Client: A phenylalanine in a target loop meets several binder side chains at once in this complex. The target is a TonB-dependent receptor from Maribacter, and the design is a 75-residue minibinder.

Target sequence: MKQLLFVFLFVVFYNVSAQSNGVLSGKVLDAEIYNEPLLMASLSLKGTPWKAQTNFNGNFEITEVTPGRYTLQISFLGYETVEVPVEIKDGERLDVLQSLKAKSLPTLPASVVSAKEDYATDSQISGFKK

Starting binder: DEKEEFLKEVEEFIERLKKRVKKYGPGKMSEKEIDELFELIEDFRDFSLKQNNYSPPDKFFDRVDRGFDRVVENN

Predicted complex (target, then binder):
Amino acid sequence: MKQLLFVFLFVVFYNVSAQSNGVLSGKVLDAEIYNEPLLMASLSLKGTPWKAQTNFNGNFEITEVTPGRYTLQISFLGYETVEVPVEIKDGERLDVLQSLKAKSLPTLPASVVSAKEDYATDSQISGFKK
Amino acid sequence: DEKEEFLKEVEEFIERLKKRVKKYGPGKMSEKEIDELFELIEDFRDFSLKQNNYSPPDKFFDRVDRGFDRVVENN
Repeated sequence: MKQLLFVFLFVVFYNVSAQSNGVLSGKVLDAEIYNEPLLMASLSLKGTPWKAQTNFNGNFEITEVTPGRYTLQISFLGYETVEVPVEIKDGERLDVLQSLKAKSLPTLPASVVSAKEDYATDSQISGFKK
Repeated sequence: DEKEEFLKEVEEFIERLKKRVKKYGPGKMSEKEIDELFELIEDFRDFSLKQNNYSPPDKFFDRVDRGFDRVVENN
């Protein structure tokens, strides 16, 4: 009876050690344009060689990912980088949906922003008076 | 034709962006950031050619312009 239990546990452990790679896929959206698909966004699993880029529909796929826990980094020039903790299980297809926002403008008083607009207007007015 | 018009639009955008980088980039962007900016546009062009997708690139250009502005204004 105990021998049959060990054989059963050994077979179970032997089968569990056989793992298959997973797939991480998803879609990246542009919050600056009403969550339209974000083309050419860069995706990587930090500290690994696994990388992808979004297509015209904002979709990406990273294949042949060994099971594990990773940080998915999503970036685009001038946008806030998003980092998403993900766990890829044996043979799993995991889908994510992320929206990226452009980096905030520097924190400035409203009067400074208005002066910048007034400067453009003043340049127009100055050209007129010349 | 559609392909030639697309390539012309991409080239014209690159030239306009070069002027903006020259005007607003000094002290705000590293040479690496500048290289990555233009590499992004070239990758878009090459990807569009590979897919035979010559749709007007206006949205992509707007994103690049926005990204450029945010790099310049945050640096």

How do they fit together?

Consultant: Every structure and binding effect here is computed, not measured. That residue is target Phe56, and the binder's second helix lies against it and target Leu39, Phe76 and Leu77. The third helix reaches from the target's acidic Asp30 and Glu36 to its loop spanning Ala102 to Pro106. Each variant is compared with the baseline, the best design so far.

Client: What does glutamate in place of Asp43 do?

Consultant: Predicted affinity decreases. This second-helix aspartate only grazes target Met40, while glutamate hydrogen bonds to target Gln53. That gain doesn't explain the result, and Asp43 stays.

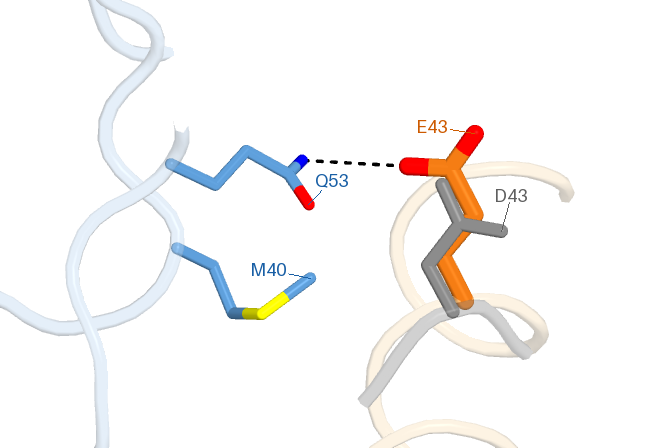
Glutamate in place of Asp43 near target Met40 and Gln53, with the old side chain gray, the new one orange and target residues blue. In every panel, a dashed line is a polar contact in that particular model; some don't hold up in repeat predictions, and the text doesn't count them.

Client: And lysine in place of Arg63?

Consultant: This variant is expected to be a stronger binder and becomes the baseline. On the third helix, arginine forms a salt bridge with target Asp30. Lysine pairs with both Asp30 and Glu36 and still rests on target Leu38 and Phe76, though contacts with Ile33 and the Pro37 backbone go. Engaging both acids probably helps. The binder also shifts, bringing its Leu40 against target Leu77 and its Phe47 against target Met40.

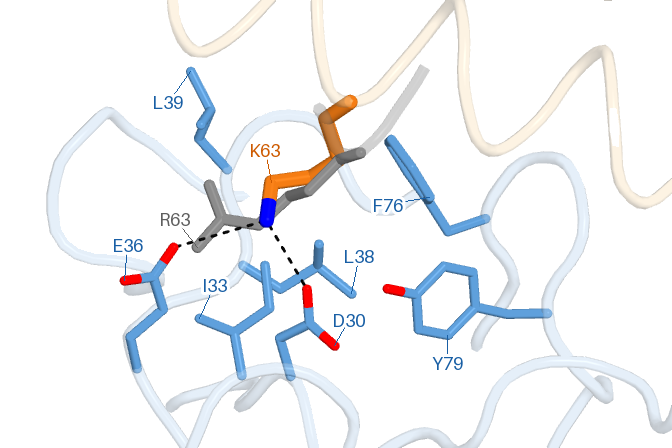
Lysine in place of Arg63, with target Asp30, Glu36, Leu38 and Phe76.

Client: What about asparagine in place of Asp43?

Consultant: Predicted affinity is about the same, so the baseline stands. Asp43 now hydrogen bonds to target Gln53, whereas asparagine only brushes Gln53 and Met40 as the binder moves. That bond seems to add little.

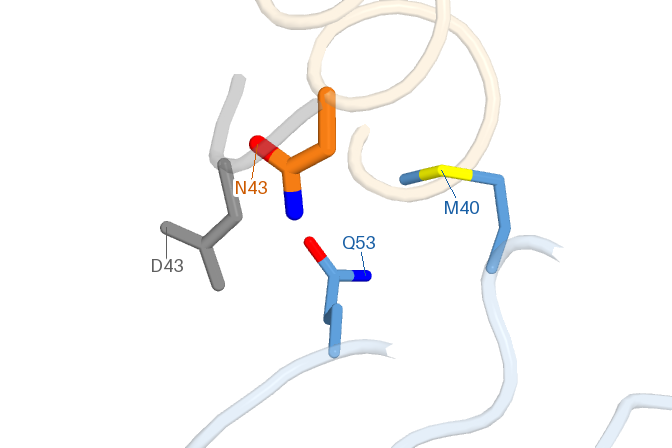
Asparagine in place of Asp43, with target Met40 and Gln53.

Client: Serine in place of Asn74?

Consultant: That is expected to be a weaker binder. Asn74, at the end of the third helix, hydrogen bonds to the backbone of target Ser104. Serine, perhaps too short for this, only skims that loop, and the binder shifts.

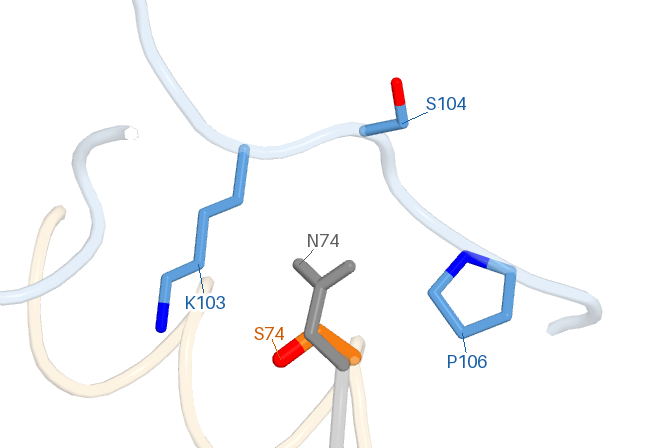
Serine in place of Asn74 near target Lys103, Ser104 and Pro106, with the old binder laid onto the new pose.

Client: Glutamine in place of Leu40, together with isoleucine in place of Lys63?

Consultant: Predicted affinity decreases sharply, and no reliable bound arrangement emerges. In the baseline, Leu40 covers the target's nonpolar Phe76 and Leu77, and Lys63 pairs with its two acids. Making one polar and the other uncharged could each hurt, but their shares can't be separated.

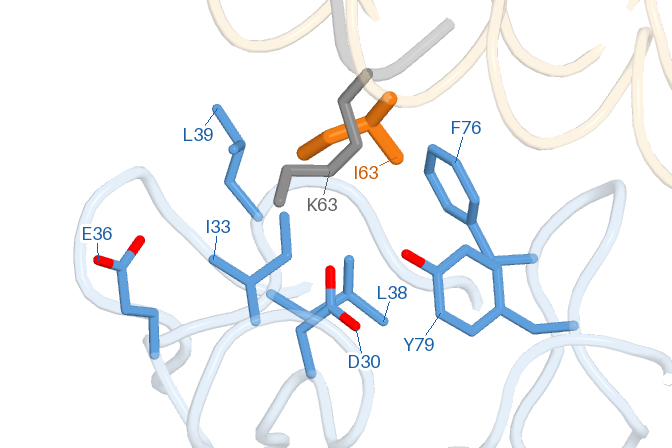
Isoleucine in place of Lys63, with target Asp30, Glu36, Leu38 and Phe76.

Client: How does glutamine in place of Val71 fare?

Consultant: Predicted affinity decreases. Both side chains touch target Leu77 from the third helix, but the binder moves and its Leu40 loses that leucine. A polar amide may suit this greasy patch less well.

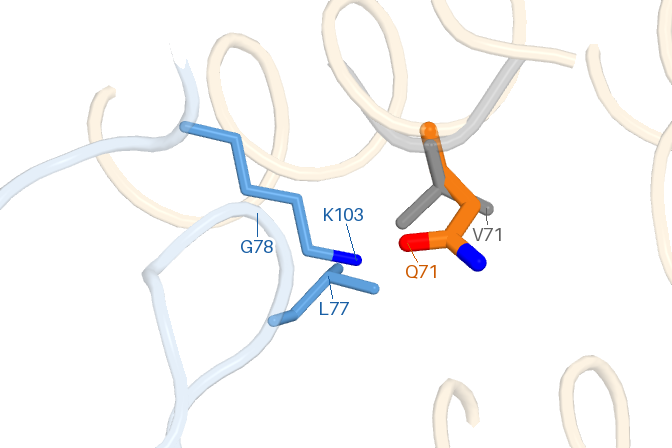
Glutamine in place of Val71 near target Leu77, Gly78 and Lys103, with the old binder laid onto the new pose.

Client: Valine in place of Glu73?

Consultant: Predicted affinity is essentially unchanged. Glu73, late in the third helix, leans on target Leu105. With valine the binder shifts and this position has no steady partner, suggesting the contact is dispensable.

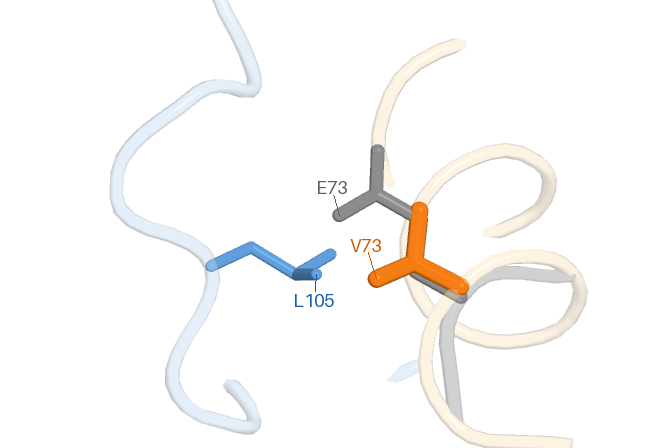
Valine in place of Glu73 near target Leu105, with the old binder laid onto the new pose.

Client: And aspartate in place of Glu73?

Consultant: It is expected to bind about as well as the baseline. The shorter acid still meets target Leu105 despite some repositioning, and Glu73 stays.

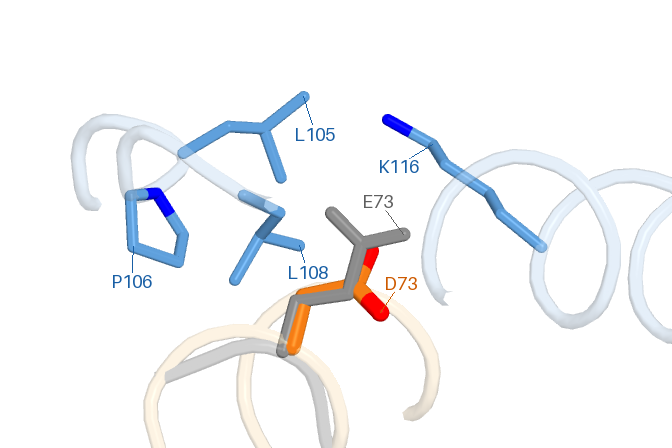
Aspartate in place of Glu73 near target Leu105 and Pro106, with the old binder laid onto the new pose.

Client: Tyrosine in place of Phe44, plus proline in place of Glu73?

Consultant: This is expected to be a far weaker binder, with no trustworthy placement on the target. Phe44, on the second helix, nestles against target Leu39, Met40 and Phe56, where a hydroxyl may fit poorly. Proline could also distort the third helix, so either change might be responsible.

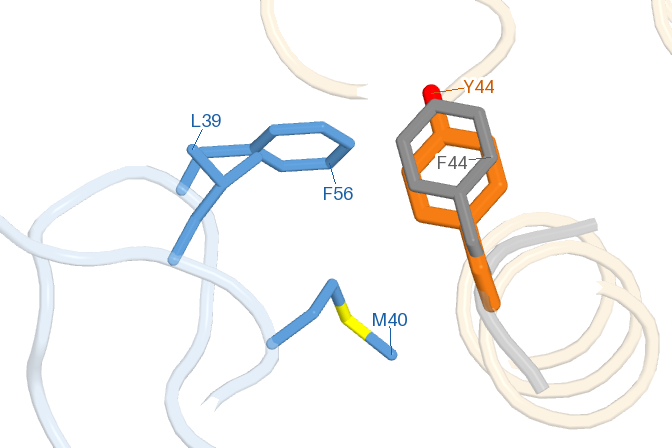
Tyrosine in place of Phe44, with target Leu39, Met40 and Phe56.

Client: Lysine in place of Gly67, with tyrosine in place of Asn74?

Consultant: Predicted affinity decreases greatly, and the binder's position is uncertain. Gly67, on the third helix, lies just at target Leu77 and Gly78, possibly leaving no room for lysine. Tyrosine removes the amide that bonds to target Ser104. This pair alone can't apportion the loss.

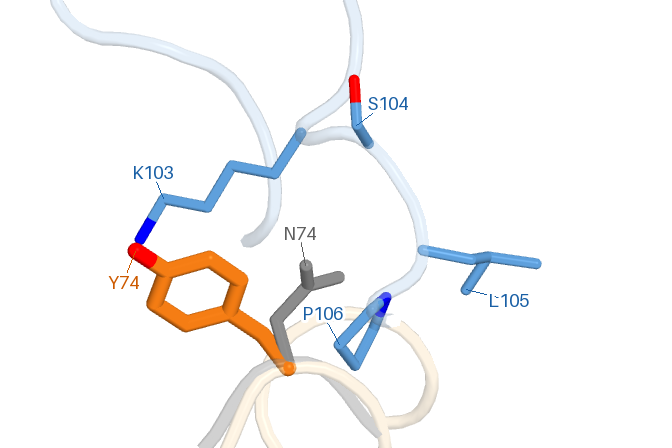
Tyrosine in place of Asn74 near target Lys103 to Pro106, with the variant laid onto the earlier design's pose.

Client: Alanine in place of Phe44 and methionine in place of Asn74?

Consultant: A much weaker binder is expected, without a dependable model of the complex. Alanine removes the ring that meets target Leu39, Met40 and Phe56, and methionine lacks the amide for target Ser104. Both losses may contribute.

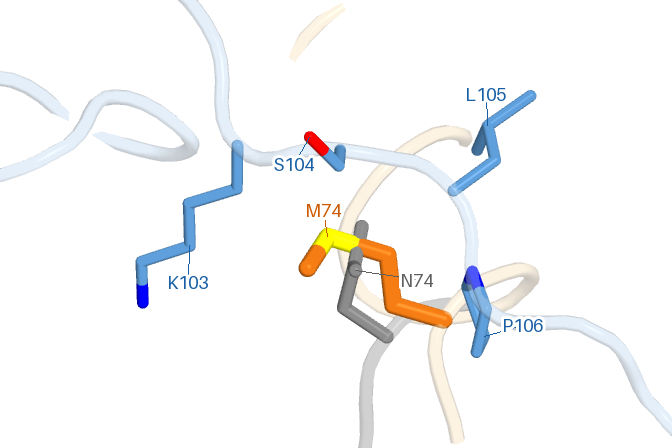
Methionine in place of Asn74 near target Lys103 to Pro106, with the variant laid onto the earlier design's pose.

Client: What of methionine in place of Lys63 and tyrosine in place of Phe68?

Consultant: Predicted affinity decreases. Methionine lies against target Leu38, Leu39 and Phe76 but forms neither salt bridge. Further along the helix, tyrosine loses Phe68's faint touch on target Leu77. The binder shifts: its Leu40 leaves Leu77, while its Arg66 picks up target Asp30, Glu32 and Tyr79. The missing charge is a plausible cause, though it isn't isolated.

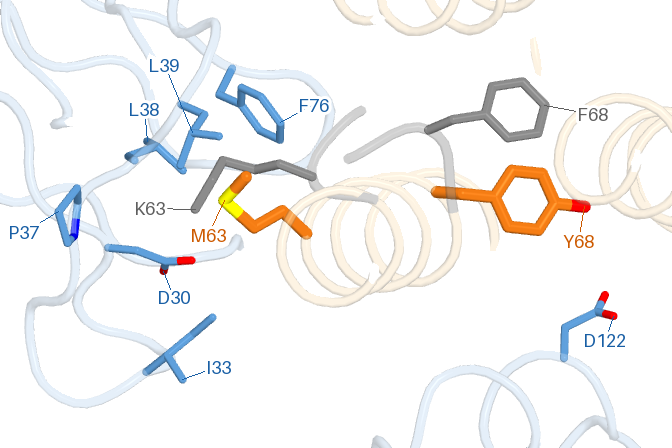
Methionine in place of Lys63 and tyrosine in place of Phe68, with target Asp30, Leu38, Leu39 and Phe76.

Client: Alanine in place of Gly67, with isoleucine in place of Glu73?

Consultant: Predicted affinity decreases steeply, and the binder can't be placed with confidence. Since position 73 tolerates valine and the loss of its contact with target Leu105, I suspect alanine crowds target Leu77 and Gly78. That remains an inference from a double change.

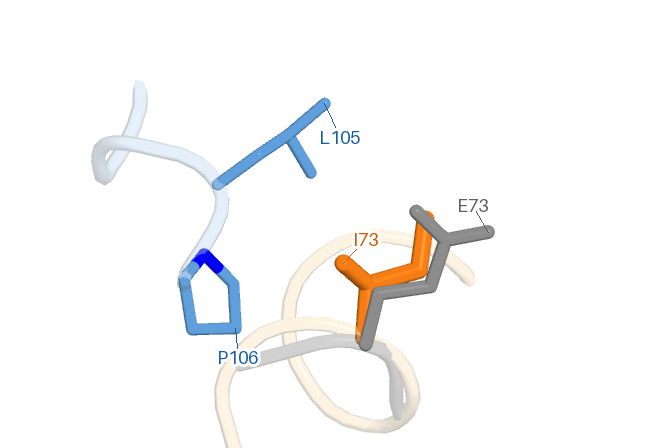
Isoleucine in place of Glu73 near target Leu105 and Pro106, with the variant laid onto the earlier design's pose.

Client: Lysine in place of Arg20?

Consultant: Predicted affinity increases, and Lys20 joins Lys63 in the baseline. Neither side chain at this first-helix position makes lasting contact with the target. Binder Phe60 gains a contact with target Phe76, but how the distant change helps is unclear.

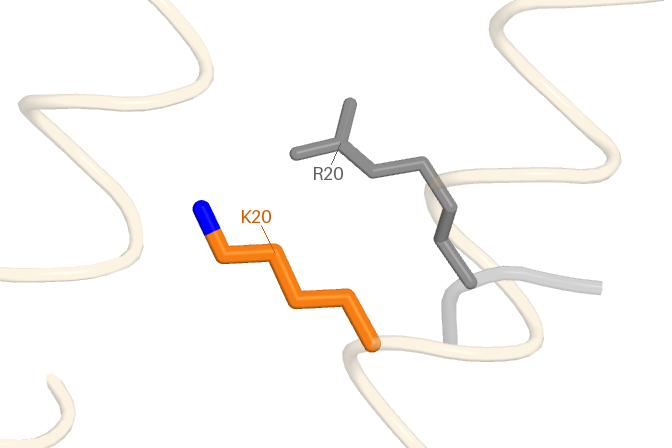
Lysine in place of Arg20, with no target residue close enough to be drawn.

Client: Isoleucine in place of Lys59, with arginine in place of Lys63?

Consultant: The pair is expected to give a weaker binder. Both third-helix lysines form salt bridges with target Glu36. Isoleucine hardly reaches it, and arginine keeps only the bridge to target Asp30, adding a bond to the Pro37 backbone. Leaving Glu36 unpaired may be costly. The binder also moves, taking its Leu37 and Leu40 off target Leu77 and its Phe60 off target Phe76.

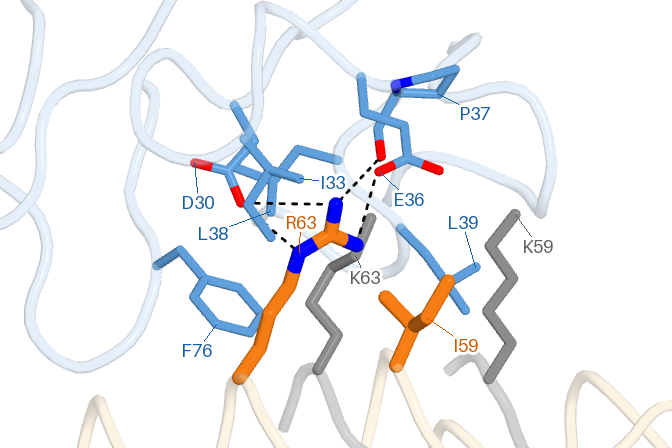
Arginine in place of Lys63 and isoleucine in place of Lys59, with target Asp30, Glu36, Pro37 and Phe76.

Client: And tyrosine in place of Asn74 by itself?

Consultant: Predicted affinity decreases. Tyrosine trades the hydrogen bond to target Ser104 for packing against target Lys103; as with serine, losing that bond probably matters. Binder Val71 gains target Leu77, but Leu37 and Leu40 lose it, and binder Phe47 loses target Met40. The drop is milder than when lysine also replaces Gly67, which hints that the glycine matters too.

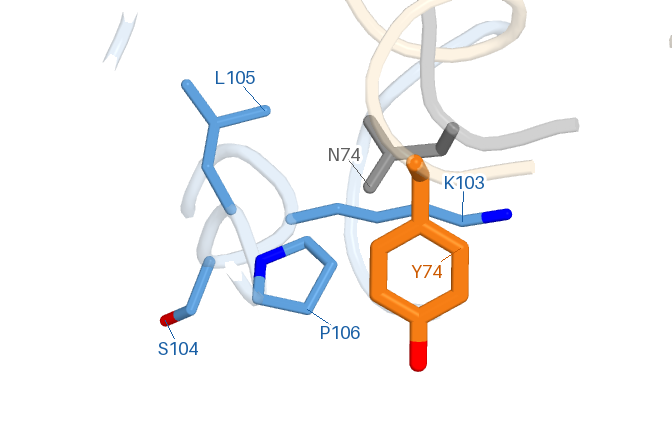
Tyrosine in place of Asn74, with target Lys103, Ser104, Leu105 and Pro106.

Client: Alanine in place of Phe47, with arginine in place of Lys59?

Consultant: This is expected to be a stronger binder, and both changes are kept. On the second helix, Phe47 touches target Met40, Asn55 and Phe56, while alanine retains only Phe56. Arginine preserves the salt bridge to target Glu36. Binder Leu40 gains target Met40, and binder Val71 gains target Leu77. Less bulk may let the helices settle better, but neither change can take sole credit.

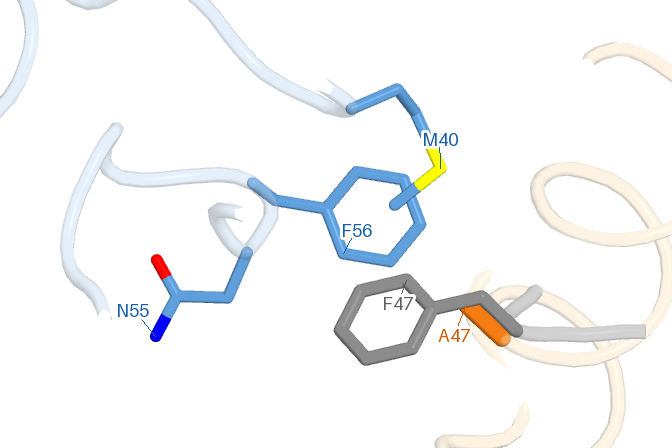
Alanine in place of Phe47, with target Met40, Asn55 and Phe56.

Client: Which design comes out best overall?

Consultant: That one, carrying Lys20, Ala47, Arg59 and Lys63. It is expected to be a far stronger binder than the starting design, and its interface is modelled with confidence.

Final binder: DEKEEFLKEVEEFIERLKKKVKKYGPGKMSEKEIDELFELIEDFRDASLKQNNYSPPDRFFDKVDRGFDRVVENN

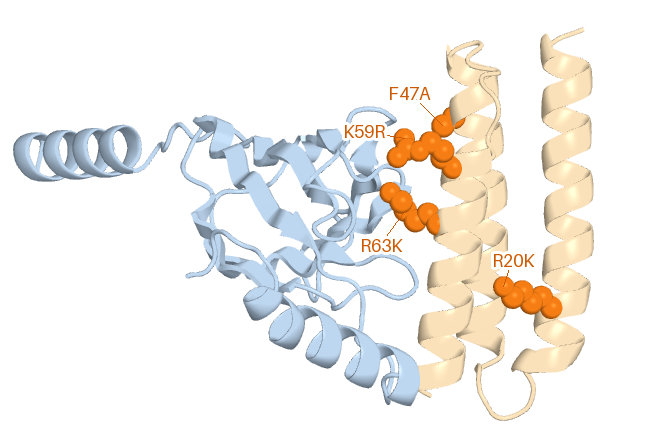
The whole final complex, with the target pale blue, the binder pale orange and side chains that differ from the start as orange spheres.

Client: So what does this target want from a binder?

Consultant: The predictions favor a nonpolar face, with binder Leu37, Leu40, Phe44, Phe60 and Val71 covering target Leu39, Met40, Phe56, Phe76 and Leu77. Beside it they favor positive charge: lysine at binder position 63 for target Asp30 and Glu36, and lysine or arginine at 59 for Glu36. Asparagine is preferred at 74, where it reaches the backbone of target Ser104. Binder position 47 can be small, at least alongside Arg59, and 73 accepts valine or either acid.

They argue against glutamate at binder position 43, glutamine at 71, and serine or tyrosine at 74. On the less direct evidence of paired changes, they also favor keeping Gly67, Leu40 and Phe44, and avoiding proline at 73 or uncharged side chains at 59 and 63.